# Editing a nanobody against a Blastopirellula STAS domain-containing protein

The starting design is a nanobody that sits against its target, a STAS domain-containing protein from Blastopirellula, using both its framework and its three binding loops, CDR1 to CDR3.

Starting nanobody: QVQLQESGGGLVQSGGSLRLSCAASRNLFGFSVIGWYRQAPGNQRELVASITRDGRIGYVDSVKGRFTISRDIAENTVYLQMNSLNPEDTAVYYCKGALLRRERVSQYWGKGTQVTVSS

Target: MELHVVSHDGDVVQVAVSGRVTQDGSTRETEPISALIGLDAYQRTVLLNMQEADIIDSSGVGWLLTCHKRFNEANGKLIMFNMPQIVANVFKLMRLDSFFHIVANGEAAMRMAQGENRD

Computed backbone of the complex, before any changes:
Amino acid sequence: MELHVVSHDGDVVQVAVSGRVTQDGSTRETEPISALIGLDAYQRTVLLNMQEADIIDSSGVGWLLTCHKRFNEANGKLIMFNMPQIVANVFKLMRLDSFFHIVANGEAAMRMAQGENRD
Amino acid sequence: QVQLQESGGGLVQSGGSLRLSCAASRNLFGFSVIGWYRQAPGNQRELVASITRDGRIGYVDSVKGRFTISRDIAENTVYLQMNSLNPEDTAVYYCKGALLRRERVSQYWGKGTQVTVSS
């Protein structure tokens, strides 16, 4: 799993994930999002582009559940978009498709983020 | 090419204070994020405090109110002031810099400094 910052725009950060969405095998990094953009990441709106994700396993789902909880606790938001069919099927099977903030594309993701950043 | 070095660790009694320093061989404040990590025996390395290039600061709950990250641009140094230390803070502490370039993140680690808190 690799994460990349695509853009910084005020309170909205765009991040892309590629490869296998799994808990990182690295023993040095357990919080890949906050390692990229700082510990205040969970107070912000993060748009996660899933287009280059290959697959997701149970540890990857667990990681995203932890992130979702942390964003909620800090009054931020994690929005996922461009989800590949194979990943979307896993979320639907686990009944997580309505639990996470999942939208079809980047325009929808930004629209949801702008509704959160009004005022 | 970039070398980070921590200093200021040692043995301290419970309730005591220590100040860690992270120095670099080149401009430390070119990093997108500078973080303090710690690793206790048998645990994974965890990020406990971070400061971004634009000065945003974050802490994990277990150190909030006791630890203070700061920087001195003239000294090219990032500090971690650790107050009200308890034995659970015993760990090797690492300084890490994250450099974001376009689509890549380069991460640079210091060697670590031991902090031991006795009861």

Numbering is sequential along each chain and follows no antibody scheme. All structures and binding effects here, however plausible, are predictions and have not been measured.

The binder's Leu47, Ser50 and Val60 gather around target Leu39, with Ser50 hydrogen bonding to its backbone. Binder Arg56 forms a salt bridge with target Asp40, while binder Tyr37 and Lys96 hold target Glu29. In CDR3, Leu100 rests on target Val5 and Val105 on target Leu36. Each round edits the best design so far.

## Round 1: Ser32→Asn/Glu103→Arg

Q: What comes of an asparagine in CDR1 and a charge reversal in CDR3?

A: Computed binding goes up, and both edits are carried forward. Glu103 only grazes target His4, whereas Arg103 forms a salt bridge with target Glu52. Position 32 has no lasting contact before or after, so the new charge pair is the likelier cause, though this round does not isolate it.

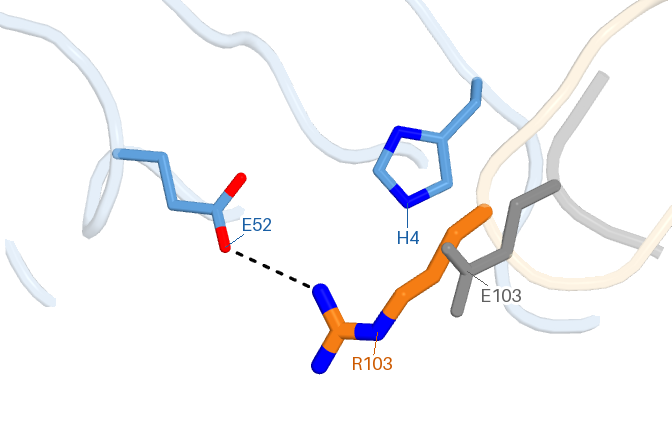
Glu103→Arg with target His4 and Glu52, showing the old side chain in gray, the new one in orange and target residues in blue. These views use one predicted model apiece and draw its polar contacts as dashes; the text follows the consensus of the predictions, so the two can differ.

## Round 2: Lys96→His

Q: How does histidine fare in place of this CDR3 lysine?

A: It is predicted to diminish binding greatly. In the best design so far, Lys96 lightly touches target Glu29 and Ala35, while His96 brushes only Ala35. Binder Tyr37 also loses its hydrogen bond to Glu29 and gains contact with target Thr30. The longer, positive lysine may help keep Glu29 in place.

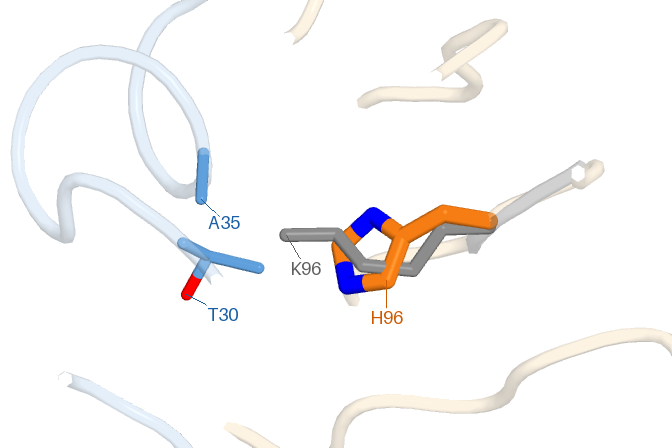
Lys96→His with target Thr30 and Ala35, the old binder overlaid on the new pose.

## Round 3: Ser50→Phe

Q: What if this CDR2 serine becomes aromatic?

A: Computed binding drops sharply. Ser50 lies against target Leu39 and bonds to its backbone, but the variant cannot be placed reliably on the target. Phenylalanine lacks the hydroxyl and is probably too large here.

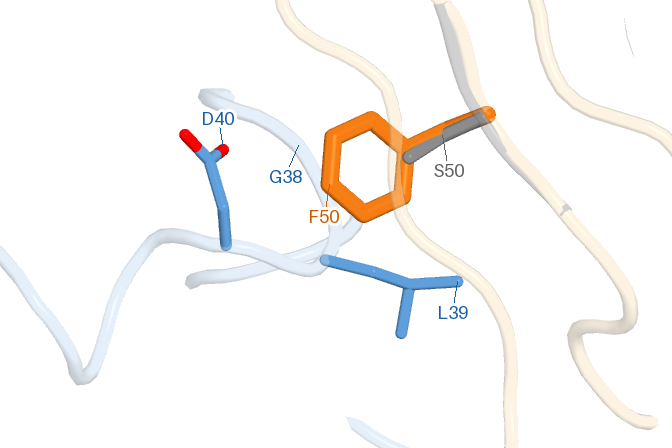
Ser50→Phe overlaid on the earlier pose, with target Gly38, Leu39 and Asp40.

## Round 4: Arg56→Lys/Gly58→Arg

Q: What happens when CDR2 takes lysine at 56 and arginine at 58?

A: The variant is expected to be a much weaker binder. Beforehand, Arg56 pairs with target Asp40 and lies against target Arg44, while Gly58 skims target Leu39. The new contacts are uncertain. Lysine may pair less well, or the added positive charge may be unwelcome near Arg44.

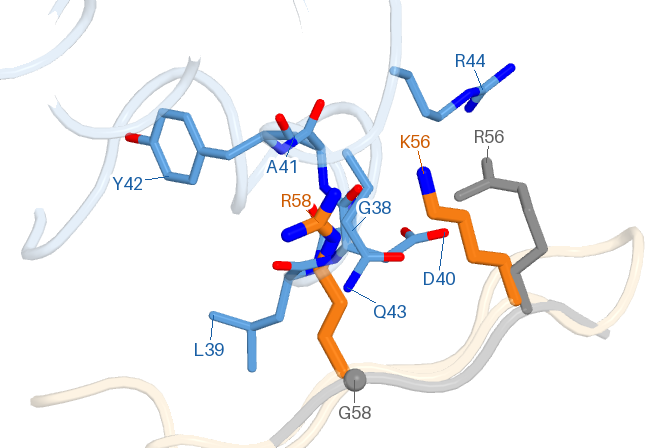
Arg56→Lys/Gly58→Arg overlaid on the earlier pose, with target Gly38 through Arg44.

## Round 5: Gly58→Tyr/Leu100→Met

Q: How about tyrosine in CDR2 together with methionine in CDR3?

A: Computed binding goes down steeply. Gly58 sits at the edge of target Leu39 and Leu100 rests on target Val5, but no dependable arrangement emerges for their replacements. A ring in place of glycine could crowd the interface, although either edit may be responsible.

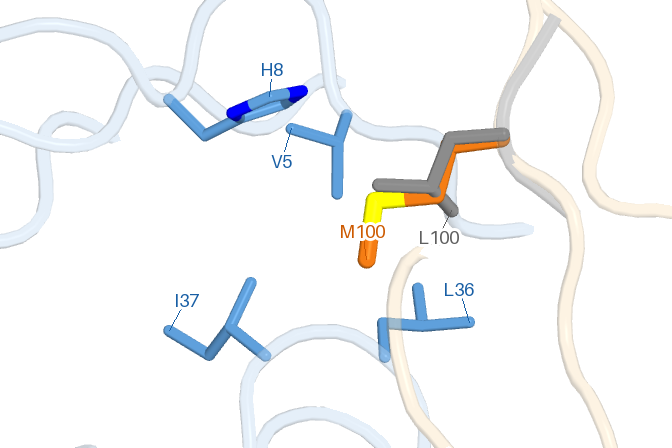
Leu100→Met overlaid on the earlier pose, with target Val5, His8, Leu36 and Ile37.

## Round 6: Tyr59→Asp

Q: What does an acid do in place of this CDR2 tyrosine?

A: It is predicted to diminish binding severely. Tyr59 has only marginal contact with target Leu39, and the variant's placement is unclear, so contacts do not explain the loss. The ring may support the binder's own loop.

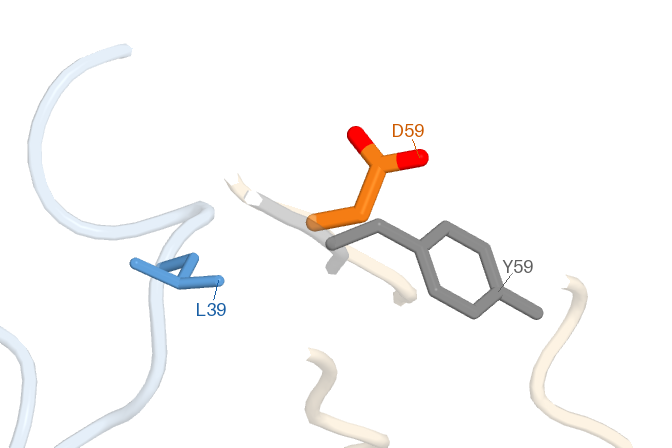
Tyr59→Asp with target Leu39.

## Round 7: Arg56→Gln

Q: What if position 56 stays polar but becomes neutral?

A: A far weaker binder is expected, with no trustworthy model of its contacts. Glutamine cannot reproduce the salt bridge from Arg56 to target Asp40. That attraction seems to outweigh any repulsion from target Arg44.

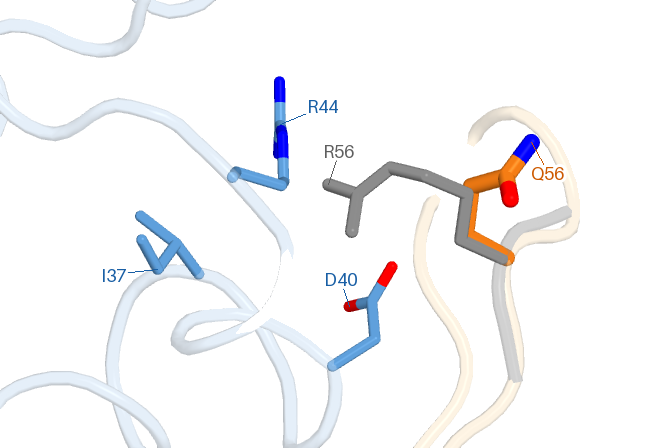
Arg56→Gln overlaid on the earlier pose, with target Ile37, Asp40 and Arg44.

## Round 8: Phe29→Asp/Arg103→Gly

Q: What follows from aspartate in CDR1 and glycine in CDR3?

A: Computed binding goes down. Gly103 gives up the salt bridge to target Glu52 and merely brushes target Val5. That is a plausible cause, since position 29 makes no steady contact in either form, but an indirect effect of Asp29 remains possible.

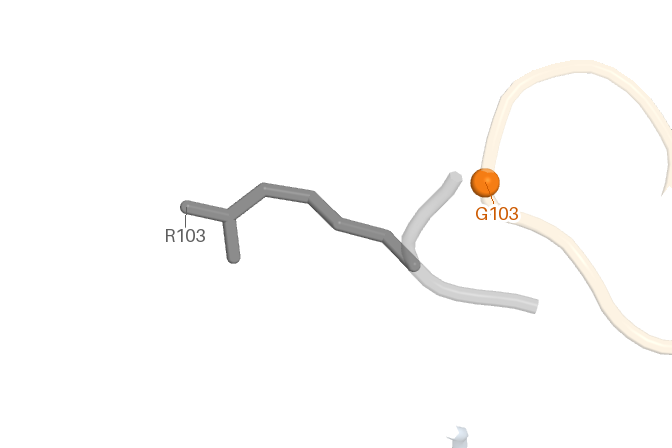
Arg103→Gly, the old binder overlaid on the new pose, with no target residue near enough to draw.

## Round 9: Arg103→Leu

Q: How does a hydrophobic side chain fare at 103?

A: Computed binding falls a long way, and the variant's position on the target is uncertain. Leucine cannot pair with target Glu52, which suggests that the arginine's charge matters. The contacts do not explain why the loss exceeds that of the glycine variant.

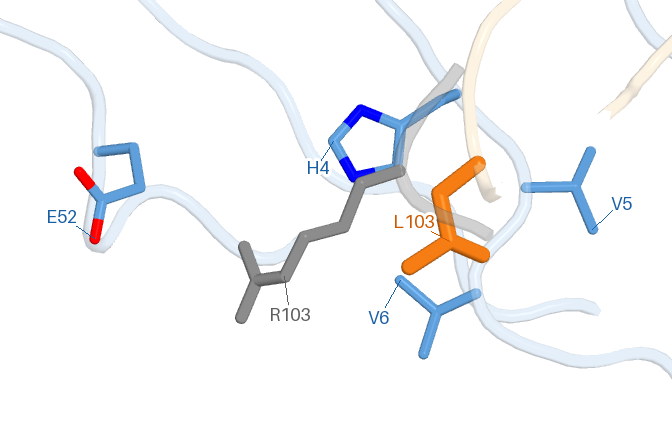
Arg103→Leu with target His4, Val5, Val6 and Glu52.

## Round 10: Tyr59→Asn/Arg103→Tyr

Q: What if CDR2 loses a tyrosine and CDR3 gains one?

A: The pair is predicted to diminish binding heavily, leaving no reliable complex. It removes both the charge facing target Glu52 and the ring beside target Leu39. Single edits at each position also fare poorly, so both may contribute.

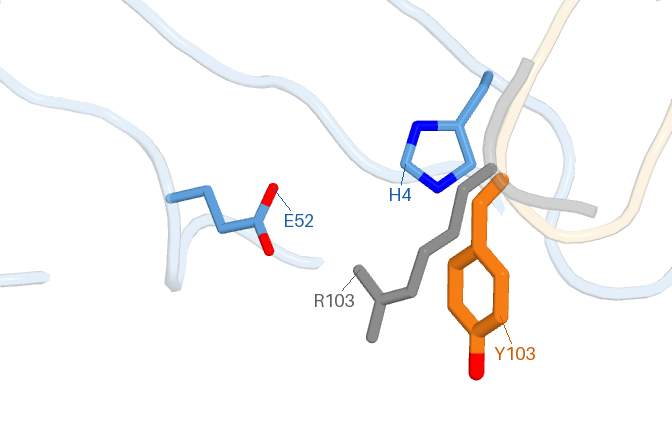
Arg103→Tyr overlaid on the earlier pose, with target His4 and Glu52.

## Round 11: Ile57→Val/Leu100→Arg

Q: What comes of trimming position 57 in CDR2 and charging position 100?

A: This is expected to be a much weaker binder, and its contacts are unresolved. Ile57 hardly meets target Asp40, whereas Leu100 lies on target Val5. Arginine may suit that nonpolar neighbor poorly, though its effect is not isolated.

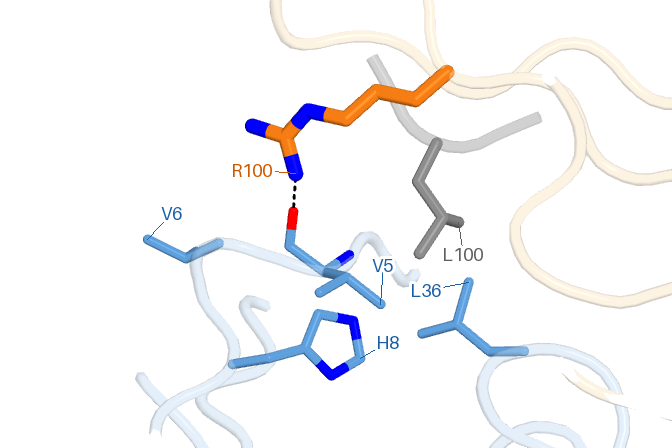
Leu100→Arg with target Val5, Val6, His8 and Leu36.

## Round 12: Val105→Leu

Q: What does one more carbon do at this CDR3 position?

A: Computed binding goes down sharply. Val105 nestles against both target His4 and Leu36, while Leu105 keeps only Leu36. Valine's compact branching apparently fits both neighbors in a way that leucine's longer shape does not.

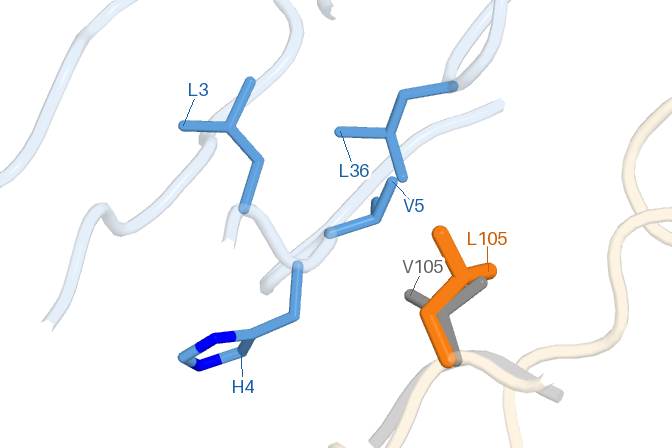
Val105→Leu with target Leu3, His4, Val5 and Leu36.

## Round 13: Ser50→Tyr

Q: What if position 50 carries its hydroxyl on a ring?

A: The edit is predicted to diminish binding greatly, and no convincing placement results. Tyrosine holds its hydroxyl much farther out, so it probably cannot copy serine's close approach to the backbone of target Leu39.

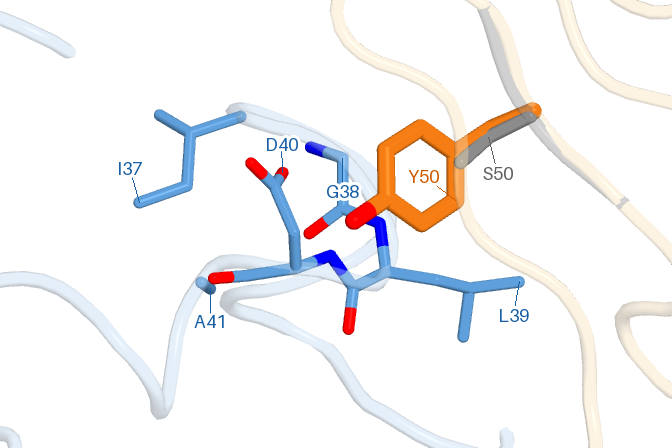
Ser50→Tyr overlaid on the earlier pose, with target Ile37 through Ala41.

## Round 14: Leu100→Gln

Q: How does a neutral amide fare in place of this CDR3 leucine?

A: It is predicted to boost binding greatly and joins Asn32 and Arg103 in the best design so far. Gln100 keeps leucine's contact with target Val5, adds a hydrogen bond to that residue's backbone and also lies against target His4. The amide likely satisfies an available backbone group on this target strand, which leucine's hydrocarbon side chain cannot do.

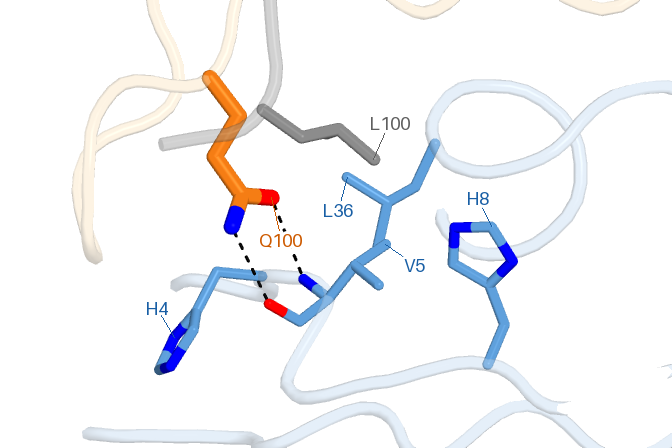
Leu100→Gln with target His4, Val5, His8 and Leu36.

## Round 15: Ser50→Trp/Arg103→Phe

Q: What happens with aromatic rings at both 50 and 103?

A: Computed binding plunges, and the new interface is uncertain. The edits remove the hydroxyl that bonds to target Leu39 and the arginine that engages target His4 and Glu52. Either loss could account for the result.

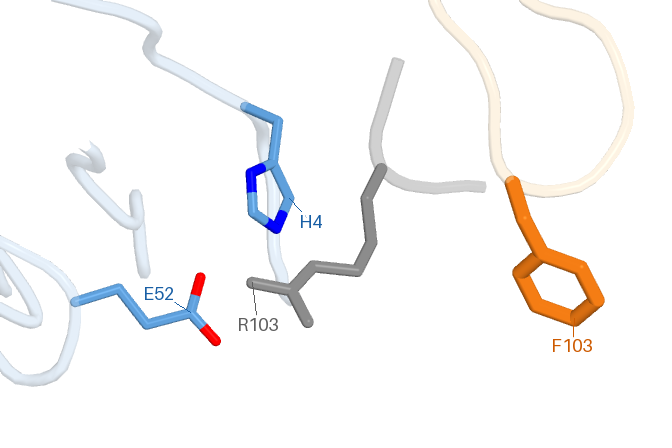
Arg103→Phe overlaid on the earlier pose, with target His4 and Glu52.

## Round 16: Ser50→Pro/Ala98→Thr

Q: How about proline in CDR2 with threonine in CDR3?

A: The variant is expected to be a far weaker binder and has no clear placement. Proline cannot donate serine's hydrogen bond to target Leu39 and may distort the binder's backbone. Threonine adds bulk where Ala98 just reaches target Ala35, so it may share the blame.

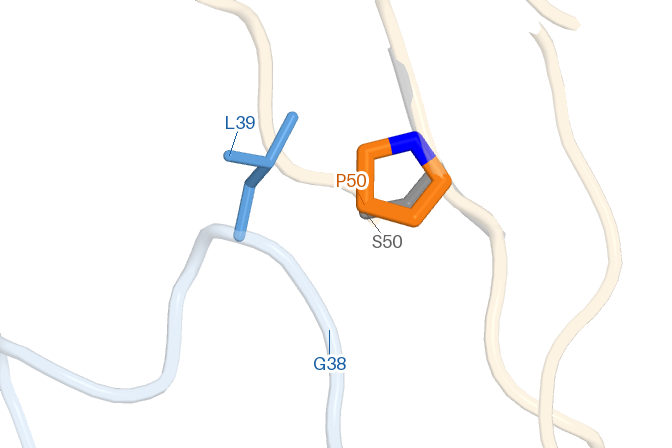
Ser50→Pro overlaid on the earlier pose, with target Gly38 and Leu39.

## Round 17: Ile57→Asn

Q: What if position 57 becomes polar?

A: Computed binding stays about level, and Ile57 is retained. Both residues only graze target Asp40, suggesting that this side chain contributes little to the interface.

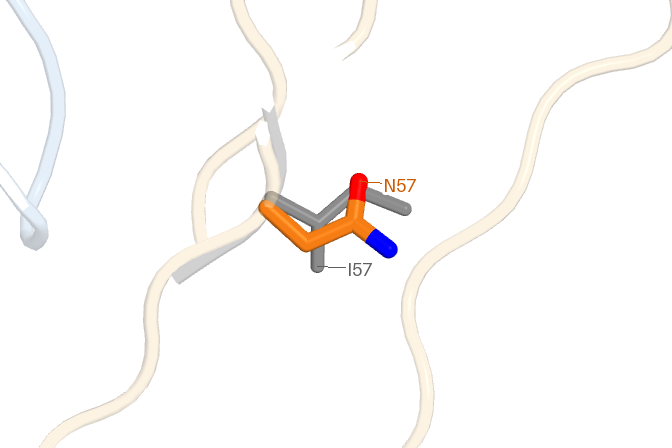
Ile57→Asn, with no target residue near enough to draw.

## Round 18: Ser50→His

Q: What does a polar ring do at position 50?

A: It is predicted to diminish binding severely. His50 keeps the contact and backbone hydrogen bond with target Leu39 and also meets target Gly38, but binder Val60 loses its hold on Leu39. The hydrogen bond alone seems insufficient when a larger side chain disturbs the surrounding fit.

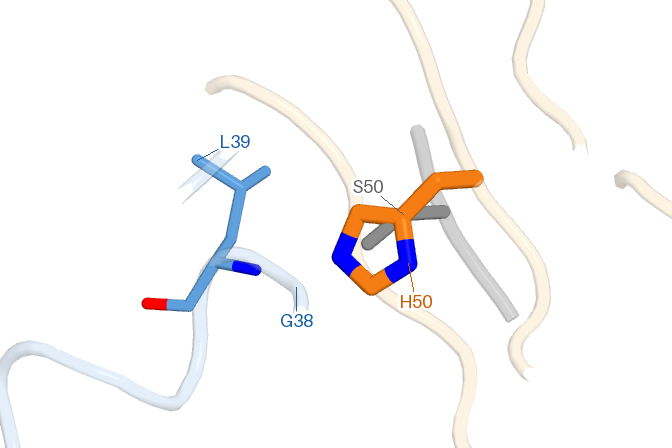
Ser50→His with target Gly38 and Leu39.

## Round 19: Gln100→Leu/Arg103→Gly

Q: What follows from restoring leucine at 100 and placing glycine at 103?

A: Computed binding goes down steeply. Leu100 still rests on target Val5, but the backbone hydrogen bond disappears, as does the salt bridge from 103 to target Glu52. Binder positions 100, 103 and 105 all lose close contact with target His4, suggesting that they grip this strand together.

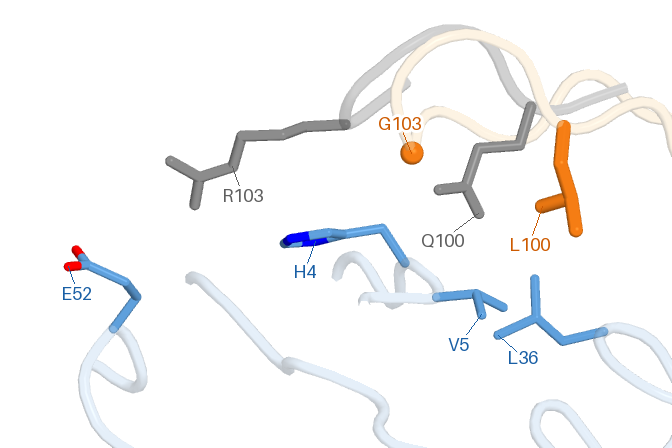
Gln100→Leu/Arg103→Gly with target His4, Val5, Leu36 and Glu52.

## The final design: Ser32→Asn/Leu100→Gln/Glu103→Arg

The best design overall comes from round 14. Its interface is modelled with confidence, and it is expected to be a much stronger binder than the starting nanobody.

Final nanobody: QVQLQESGGGLVQSGGSLRLSCAASRNLFGFNVIGWYRQAPGNQRELVASITRDGRIGYVDSVKGRFTISRDIAENTVYLQMNSLNPEDTAVYYCKGALQRRRRVSQYWGKGTQVTVSS

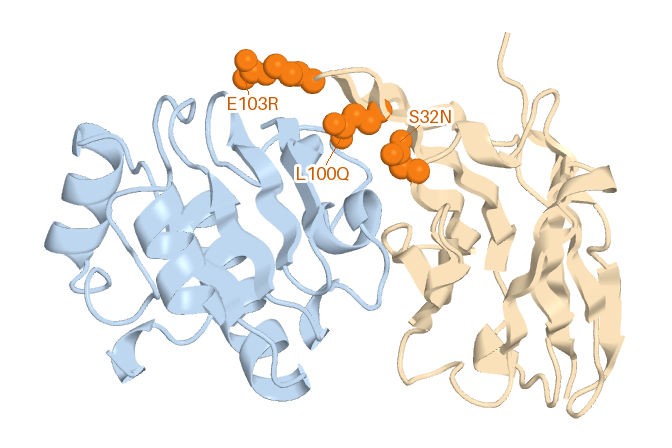
The whole final complex, with the target in pale blue, the binder in pale orange and the side chains that differ from the start as orange spheres.

## What this target wants from a binder

Along the target's His4 and Val5 strand, the predictions favor a CDR3 that combines close fit with polar bonds: glutamine at 100 to reach the backbone, arginine at 103 to pair with nearby target Glu52, and compact valine at 105 against target His4 and Leu36.

Around target Leu39, they favor a small, hydrogen-bonding serine at binder position 50, supported by hydrophobic Leu47 and Val60. They also favor positive partners for the target's acids. In the final model, binder Arg56 bridges to both Asp11 and Asp40, and binder Lys96 bridges to Glu29, which also accepts a hydrogen bond from binder Tyr37.

The predictions argue against rings at binder position 50, leucine at 105, loss of positive charge at 56, 96 or 103, and small polar replacements for Tyr59, despite its slight contact with the target.